Computed effects of residue replacements in a helical minibinder against a bacterial ribosomal-protein-alanine N-acetyltransferase

The binder covered a surface built mainly from neighbouring strands of the target, where aromatic and aliphatic side chains lay beside acidic and basic ones. A helix bearing acidic residues bordered this surface on one side, and loops rich in aromatic residues bordered it on another. The target, a bacterial ribosomal-protein-alanine N-acetyltransferase, belongs to a family of enzymes that acetylate the N-terminal alanine of a ribosomal protein. Every structure and every binding effect described here was calculated, and none was measured in an experiment.

Target sequence: MTTTSTNKLRYEKLTEDLIPVLQLIEDEAYPEPWTTGMFRDETRNKNSFFYVAYIRDILIGYSGFWLLLDDAHITSVTVESDHRGCGYGREQLSHLIELARTHEALTITLEVRESNLPARTMYLDFGFKDIGFRKGYYAKSGEDAIVMQLSLLQENDSSRCSPHE

Starting binder sequence: MTVEEFKEELREIAAKWKEDPSFDANDFVDEFSDIAERFLDENGYGSSTFFPLLKALHEVLKEDLGLAGLRELFPLAFAEAERFWRRR

This is the structural model for those sequences.
Amino acid sequence: MTTTSTNKLRYEKLTEDLIPVLQLIEDEAYPEPWTTGMFRDETRNKNSFFYVAYIRDILIGYSGFWLLLDDAHITSVTVESDHRGCGYGREQLSHLIELARTHEALTITLEVRESNLPARTMYLDFGFKDIGFRKGYYAKSGEDAIVMQLSLLQENDSSRCSPHE
Amino acid sequence: MTVEEFKEELREIAAKWKEDPSFDANDFVDEFSDIAERFLDENGYGSSTFFPLLKALHEVLKEDLGLAGLRELFPLAFAEAERFWRRR
């Protein structure tokens, strides 16, 4: 007889058979949702680390990043509506950070809507910093994006090339 | 536009960033966005063009600007490039 914590998320890599469920969540969660084709691309992209999260066998969200060389670029951290406000966004973000460290990423980067103050606060709490701003990033709304980054390494062992700062 | 021609244009932008204190990271990304769009318009939108574009960007930033420049500019430029990916 095995006892396990009922609050710990279980993760599975995204597979094509789960895309219809993710599409329903995506369509509800975002004004400019990913298409089915974009999710399918994630299942085929060797640079993608994209996971579905479960609590007690209930699918509650998904999260992922693209790893290109030494930067992990978060593509989603999503919690379906009935499970928001329970800390699952933070748990998924923690999982992505640990995964990025395991794959030796030097940085983690993401975009977030300027108006999404709860998400921005969560990212700041994890140590992400605002590093830039993209006007009109979200095409349909015209809303701007804040680009935020977490440094995973504190090493300073090469020439700096940052004349502006 | 070939990948090598794309890289040469990127090197010109990297040189501006190094030499001009008023040319900031947003200026870099704006100019990057223009040449990335031309590359994708001419070569098609898809994984066979998108990831070579990002690899070329990473190579130029690392080679010309070092780790510090790569850390500062690559994530912002990547964010901009992802906008084109979403348009396909």
């Amino acid at each position: 007889m095995t006892t396990t914590s009922t609050n710990k998320l279980r993760y599975e890599k995204l597979t094509e058979d789960l895309i219809p469920v993710l599409q329903l969540i995506e369509d509800e969660a975002y004004p400019e949702p990913w298409t089915t084709g974009m999710f399918r691309d994630e299942t085929r992209n060797k640079n993608s680390f994209f996971y579905v999260a479960y609590i007690r066998d209930i699918l509650i969200g998904y999260s992922g990043f693209w790893l290109l060389l030494d930067d992990a670029h978060i593509t989603s951290v999503t919690v379906e509506s009935d499970h928001r406000g329970c800390g699952y966004g933070r748990e998924q973000l923690s999982h992505l950070i640990e995964l990025a460290r395991t794959h030796e990423a030097l940085t983690i980067t993401l975009e977030v809507r300027e108006s999404n103050l709860p998400a921005r606060t969560m990212y700041l709490d994890f140590g992400f910093k605002d590093i830039g701003f993209r006007k009109g990033y979200y095409a349909k709304s015209g809303e701007d994006a804040i680009v935020m980054q977490l440094s995973l390494l504190q090493e300073n062992d090469s020439s700096r090339c940052s004349p502006h700062e | 536009m070939t990948v090598e021609e794309f890289k040469e244009e990127l090197r010109e932008i990297a040189a501006k960033w190094k030499e001009d204190p008023s040319f900031d990271a947003n200026d870099f990304v704006d100019e990057f966005s223009d040449i990335a769009e031309r590359f994708l318009d001419e070569n098609g939108y898809g994984s066979s063009t998108f990831f070579p574009l990002l690899k070329a960007l990473h190579e130029v930033l690392k080679e010309d600007l070092g780790l510090a420049g790569l850390r500062e500019l690559f994530p912002l430029a990547f964010a901009e490039a992802e906008r084109f990916w979403r348009r396909r």

The starting binder was an 88-residue helical protein that used its second, third and fourth helices at the interface. On the fourth helix, binder F78 lay against target W66, L68 and H73, while binder L76 sat against target I131, G132 and V147. Binder P75 touched target T109 and I131, and binder A79 rested on target E111. The third helix added F50 against target W66, F51 against target N45, W66 and L68, and L54 against target L68. On the second helix, binder D30 formed a salt bridge with target R134, as did E80 on the fourth. This design was the first baseline. Each variant below was compared with the baseline of the moment, which changed only where stated.

The variant L54I, on the third helix, was predicted to bind about as well as the baseline, which was kept. Binder L54 had rested against target L68, and I54 did the same. The two side chains are equally greasy and similar in size, which probably explains the unchanged prediction.

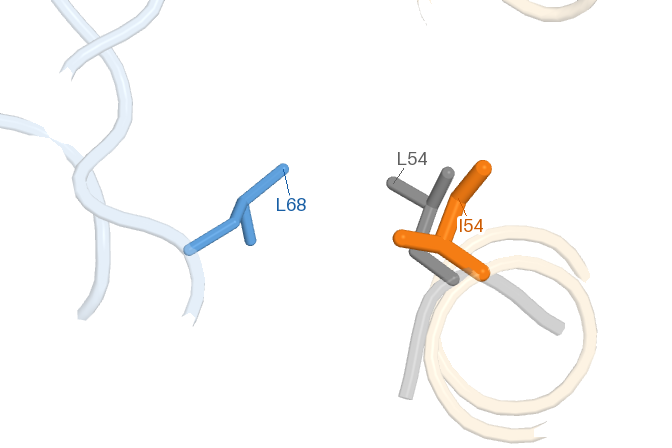
L54I, with the old side chain gray, the new one orange and the target's L68 blue. Each close-up shows one of several predicted models, with close polar atoms joined by dashes; the text counts only contacts that most of the models share.

The variant A79T, on the fourth helix, left predicted affinity essentially level, and the baseline stayed in place. Binder A79 had touched only target E111. T79 hydrogen-bonded to E111 and also reached target R134, Y137 and V147. Elsewhere, binder W85 gained contact with target M38, while binder P75 lost target T109. Threonine is still small, so it could probably be accommodated here, but its added contacts brought no predicted gain.

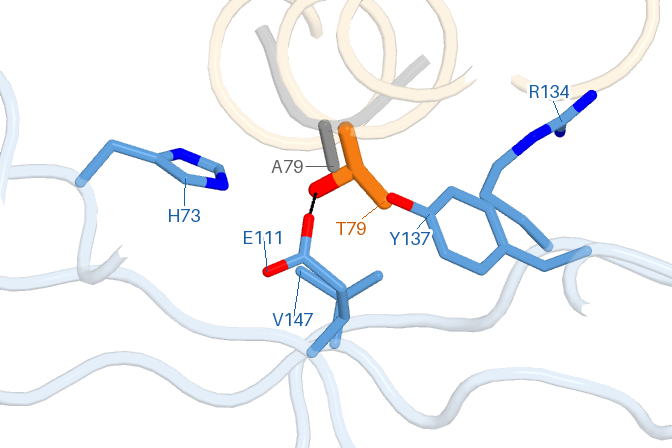
A79T beside target residues H73, E111, R134, Y137 and V147.

The variant H58R, on the third helix, was neither superior nor inferior by the score, and the baseline was retained. Binder H58 had lain against target L69 and hydrogen-bonded to target D70. R58 kept the contact with L69 and formed a salt bridge with D70. Both side chains offered the acidic D70 a suitable polar partner, a likely reason for the similar predictions.

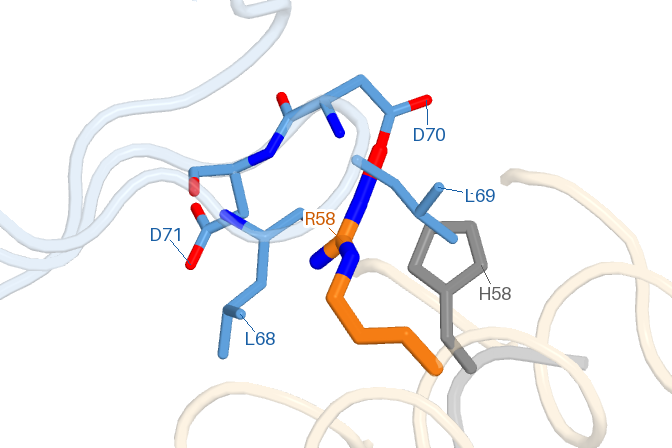
H58R beside target residues L68, L69, D70 and D71.

The variant N26V, on the second helix, was predicted to weaken binding, and the baseline was not changed. Binder N26 had made only marginal contact with target F133 and R134. With V26 the model could not place the binder reliably, so no new contacts could be read. So little had been at stake at this position that the old contacts do not explain the loss.

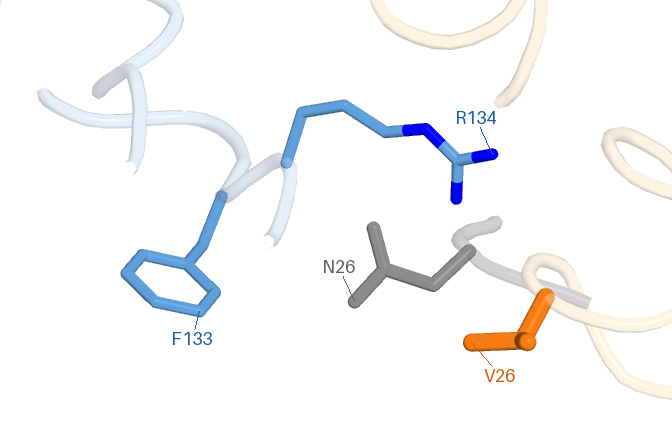
N26V beside target residues F133 and R134.

The variant A79Y returned to the fourth-helix position that faced target E111, and by the model it was less likely to bind. The baseline was kept. The small A79 had rested on E111, whereas the variant with Y79 had no dependable placement on the target. The bulk of tyrosine may have been hard to fit at a site that had accepted threonine, though without a trustworthy structure this remains a guess.

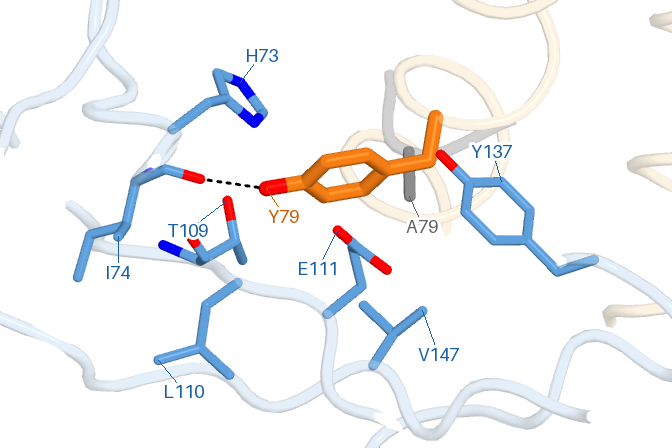
A79Y beside target residues H73, I74, T109, L110, E111, Y137 and V147.

The variant L54E+D64E changed two positions on the third helix and was inferior by the score, so the baseline stood. Binder L54 had lain against target L68, while D64 had no lasting contact with the target. The variant's position on the target was too uncertain to interpret. Placing a charge where leucine had met the greasy L68 is a plausible cause, but the replacements were made together and their effects cannot be separated.

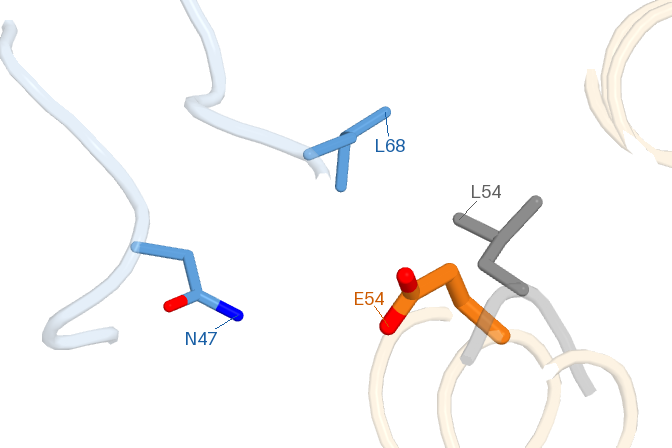
L54E, from the variant L54E+D64E, beside target residues N47 and L68.

The variant P21E+R83E was predicted to destabilize the complex strongly, and the baseline was kept. Binder P21, in a loop, had made no lasting contact with the target. Binder R83, on the fourth helix, had lain against target Y137. No credible arrangement of the variant was obtained. The old contacts do not show why the loss was so large, nor which replacement was responsible.

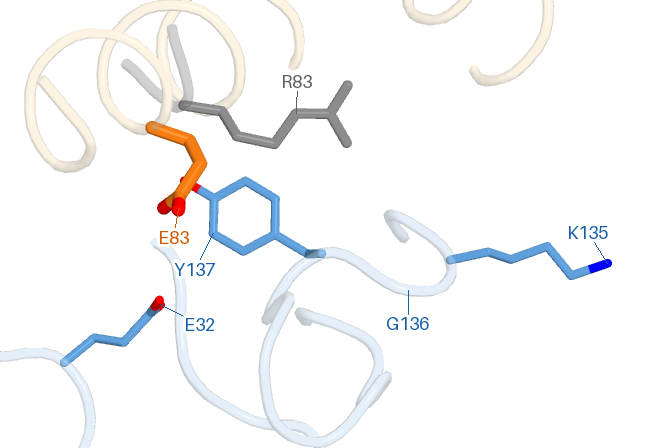
R83E, from the variant P21E+R83E, beside target residues E32, K135, G136 and Y137.

The variant F78W+W85Y, with both replacements on the fourth helix, was predicted to strengthen binding by a large margin and became the baseline. F78 had touched target W66, L68 and H73; W78 kept all of these and added target D71. W85 had rested on target W66; Y85 kept that contact, touched target M38 and hydrogen-bonded to target E42. The binder also shifted on the surface. Binder F51 gained target N47, E82 gained H73, and the backbone of R83 hydrogen-bonded to Y137, while R86 lost M38. The larger aromatic ring at 78 and the polar hydroxyl at 85 both suited their surroundings, but the gain cannot be divided between them.

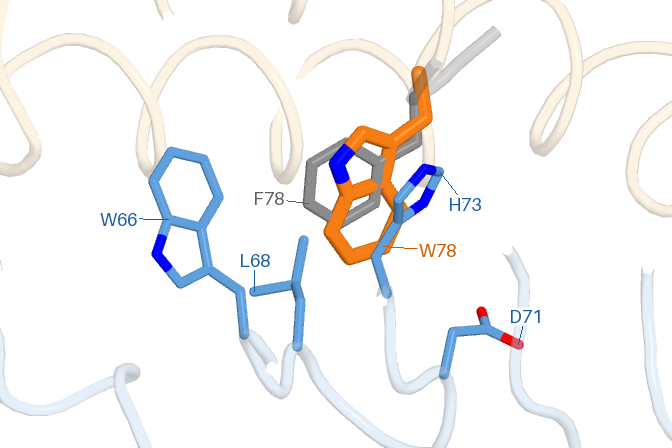
F78W, from the variant F78W+W85Y, beside target residues W66, L68, D71 and H73.

The variant F51Y+W78Q combined a third-helix replacement with one on the fourth helix, and its predicted affinity fell far below that of the baseline, which was kept. Y51 hydrogen-bonded to target N47 and still touched W66, but it no longer reached N45. Q78 kept only target H73, losing the contacts W78 had made with W66, L68 and D71. Binder R86 and R87 gained target M38 and Y137, while F74 lost D71 and R83 lost its backbone hydrogen bond to Y137. Loss of the broad aromatic ring at 78 probably contributed, although the pair was not tested separately.

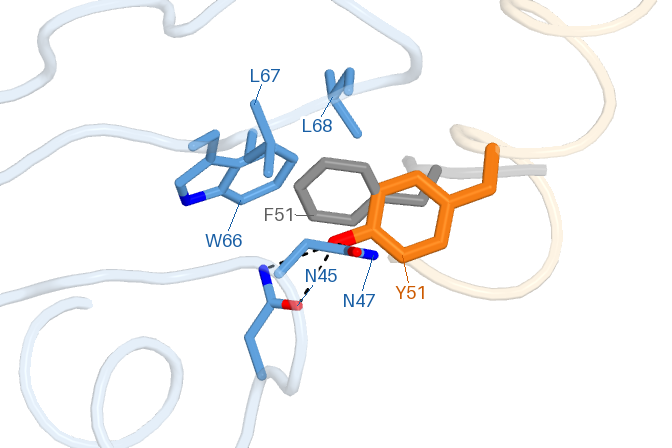
F51Y, from the variant F51Y+W78Q, beside target residues N45, N47, W66, L67 and L68.

The variant A79N, again on the fourth helix, was far less likely to bind, by the model, and the baseline remained. In that baseline, A79 lay against target E111 and V147, and its backbone hydrogen-bonded to target Y137. N79 left the binder without a reliable placement. Size alone is a poor explanation, since the similarly modest threonine had been tolerated in the starting design, and the contacts do not settle the matter.

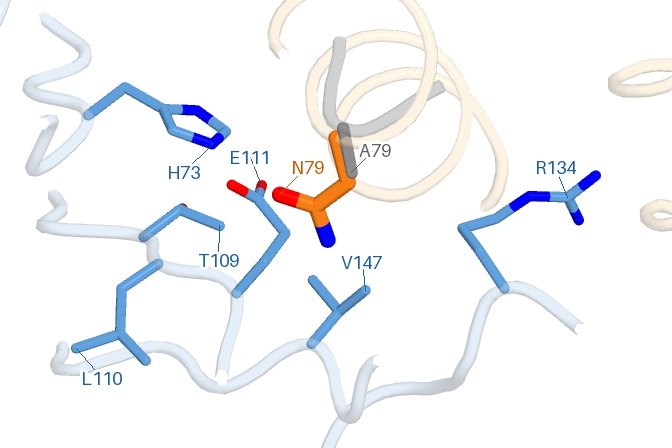
A79N, laid onto the earlier design's pose, beside target residues H73, T109, L110, E111, R134 and V147.

The variant F50Q, on the third helix, was far superior by the score and was adopted as the baseline. F50 had rested on target W66, and Q50 still did. Nearby, binder S47 gained contact with W66 and binder F74 gained L68. Binder R87 now touched target Y137, while R83 lost its backbone hydrogen bond to that residue, and E82 no longer sat close to the like-charged E111. The position evidently did not need an aromatic ring to meet W66, but the contacts do not fully account for so large a predicted gain.

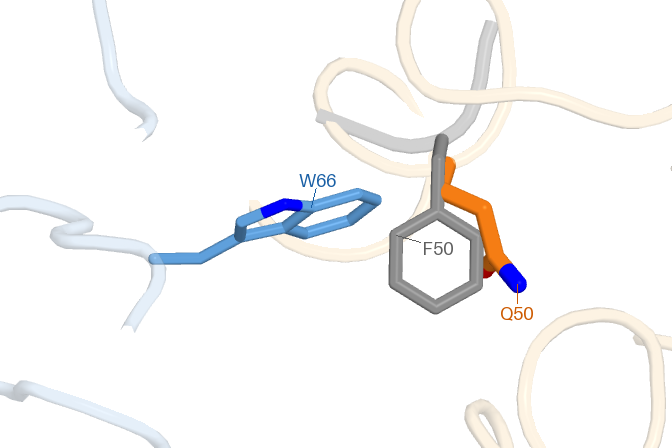
F50Q beside the target's W66.

The variant L76V, on the fourth helix, was predicted to weaken binding severely, so the baseline was kept. L76 had been set against target I131, G132 and V147, a largely greasy patch. With V76, the model found no placement it could support. Valine is shorter than leucine and may have filled this patch less well, though the lack of a usable structure leaves that unconfirmed.

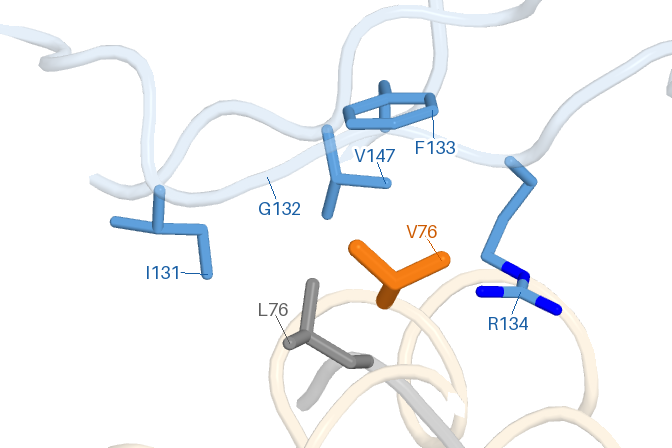
L76V, laid onto the earlier design's pose, beside target residues I131, G132, F133, R134 and V147.

The variant F51I+E80P joined a third-helix replacement to one on the fourth helix, and the complex was predicted to be much less stable. The baseline did not change. F51 had touched target N47, W66 and L68, while E80 had lain against target R134 and held it in a salt bridge. The variant could not be positioned with any certainty. Proline fits poorly within a helix and cannot replace glutamate's charge, so E80P is a reasonable suspect, but F51I was not isolated from it.

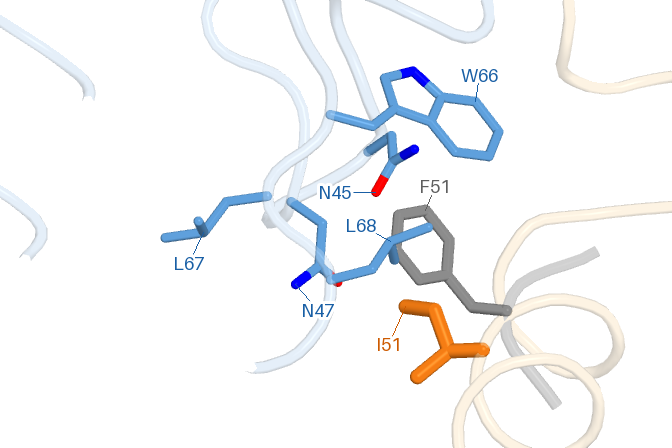
F51I, from the variant F51I+E80P, beside target residues N45, N47, W66, L67 and L68.

The variant L70Y, on the fourth helix, raised predicted affinity clearly and became the baseline. L70 had made no lasting contact with the target, whereas Y70 hydrogen-bonded to target D71. Elsewhere, binder P75 gained target T109 and binder R87 gained Y138. The new polar contact with the acidic D71 is a likely source of the improvement.

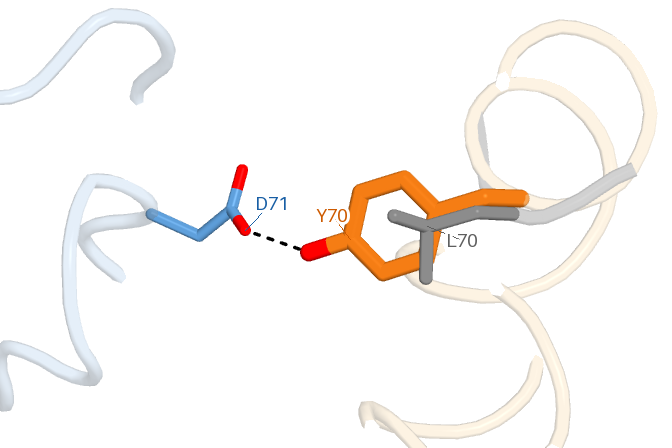
L70Y beside the target's D71.

The variant R87E, in the loop after the fourth helix, was predicted to bind less well, and the baseline was retained. R87 had formed a salt bridge with target E32, hydrogen-bonded through its side chain to the backbone of target Y137, and lain against Y137 and Y138. E87 only grazed Y137 and A139. Binder R83 also lost its side-chain hydrogen bonds to the backbones of target K135 and G136, and E82 lost H73. Hydrogen bonds from the backbone of binder A79 to Y137 and from Y85 to E42 did not make up for this in the prediction. Reversing the charge removed the attraction to E32, which probably contributed to the loss.

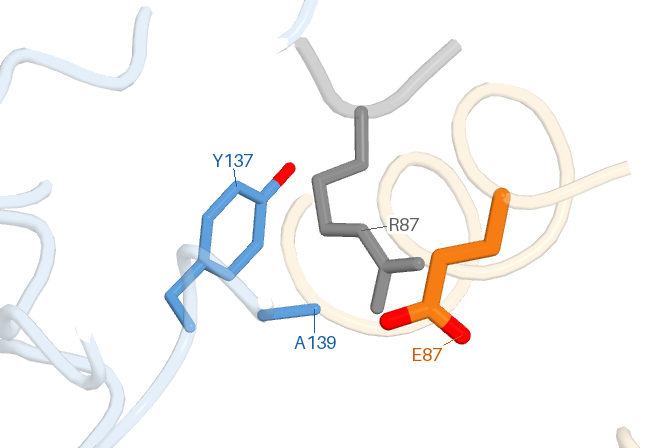
R87E, with the old binder laid onto the new pose, beside target residues Y137 and A139.

The variant F51E, on the third helix, gave no meaningful change in predicted binding, and the baseline was kept. F51 had rested on target N47, W66 and L68. E51 gave up L68 but kept W66, hydrogen-bonded to N47 and formed a salt bridge with target K46. Binder L54 gained L68 while F74 lost it, and S47 exchanged a backbone hydrogen bond to target D41 for looser contact. The attraction between E51 and K46 may have offset the lost greasy contact.

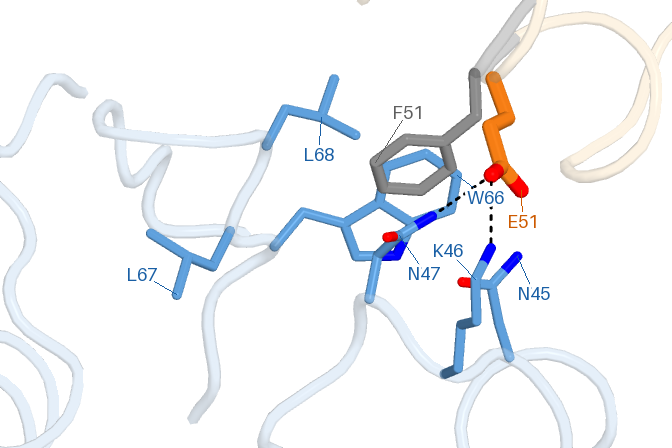
F51E beside target residues N45, K46, N47, W66, L67 and L68.

The variant F74Y, on the fourth helix, was inferior by the score and did not replace the baseline. F74 had lain against target L68 and D71, whereas Y74 touched only D71. Binder L54 gained L68, while S47 again lost its backbone hydrogen bond to D41. Tyrosine's added polar group may have suited the site beside the greasy L68 less well than plain phenylalanine did.

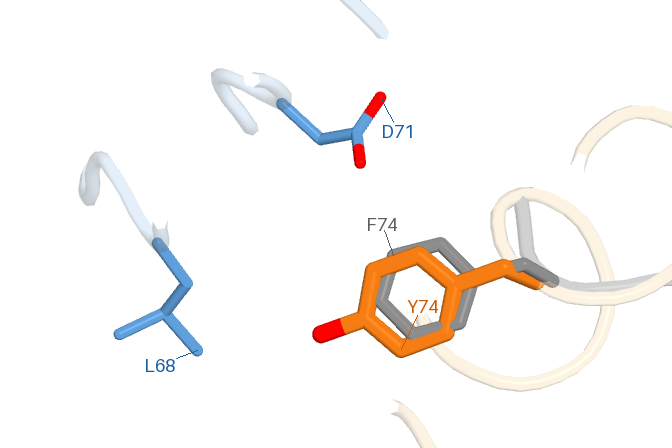
F74Y beside target residues L68 and D71.

The overall best design was therefore the baseline set by L70Y, which carried F50Q, L70Y, F78W and W85Y relative to the start. It was predicted to bind far better than the starting binder, and its modelled interface was confident.

Final binder sequence: MTVEEFKEELREIAAKWKEDPSFDANDFVDEFSDIAERFLDENGYGSSTQFPLLKALHEVLKEDLGLAGYRELFPLAWAEAERFYRRR

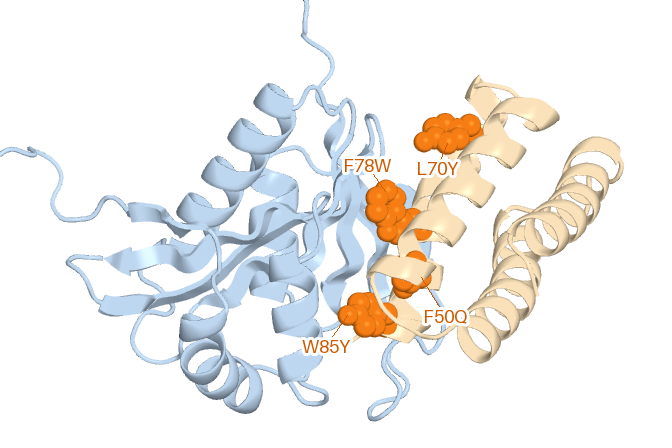
The whole final complex, with the target pale blue, the binder pale orange and the side chains that differ from the start shown as orange spheres.

Taken together, the predictions favored a binder whose fourth helix carried most of the interface. Against target W66, L68, D71 and H73, they favored a broad aromatic side chain at binder 78, with tryptophan present in the best design, and phenylalanine rather than tyrosine at 74. At 76, where the target offered I131, G132 and V147, they favored leucine over the shorter valine. Position 79 called for alanine or, in the starting design, threonine; tyrosine and asparagine were both unfavorable there. Tyrosine at 70 was favored for its hydrogen bond to target D71. Tyrosine at 85 suited target M38, W66 and the acidic D41 and E42, although its benefit was never separated from that of W78.

The third helix was more permissive. Glutamine was strongly favored over phenylalanine at 50, even beside target W66. Phenylalanine and glutamate were predicted to serve about equally at 51, and histidine and arginine did so at 58, near target D70. Leucine or isoleucine suited position 54 beside target L68, while glutamate there was doubtful, having been tried only alongside D64E. Past the fourth helix, the predictions favored a positive charge at 87 to meet target E32. Arginine at 88 also made a salt bridge with target E26 in the final model, but it was never varied. The replacements best avoided were a shortened side chain at 76, a negative charge at 87, and asparagine or tyrosine at 79. More tentatively, because each was tested only in a pair, the same caution applied to glutamine at 78, proline at 80 and glutamate at 83.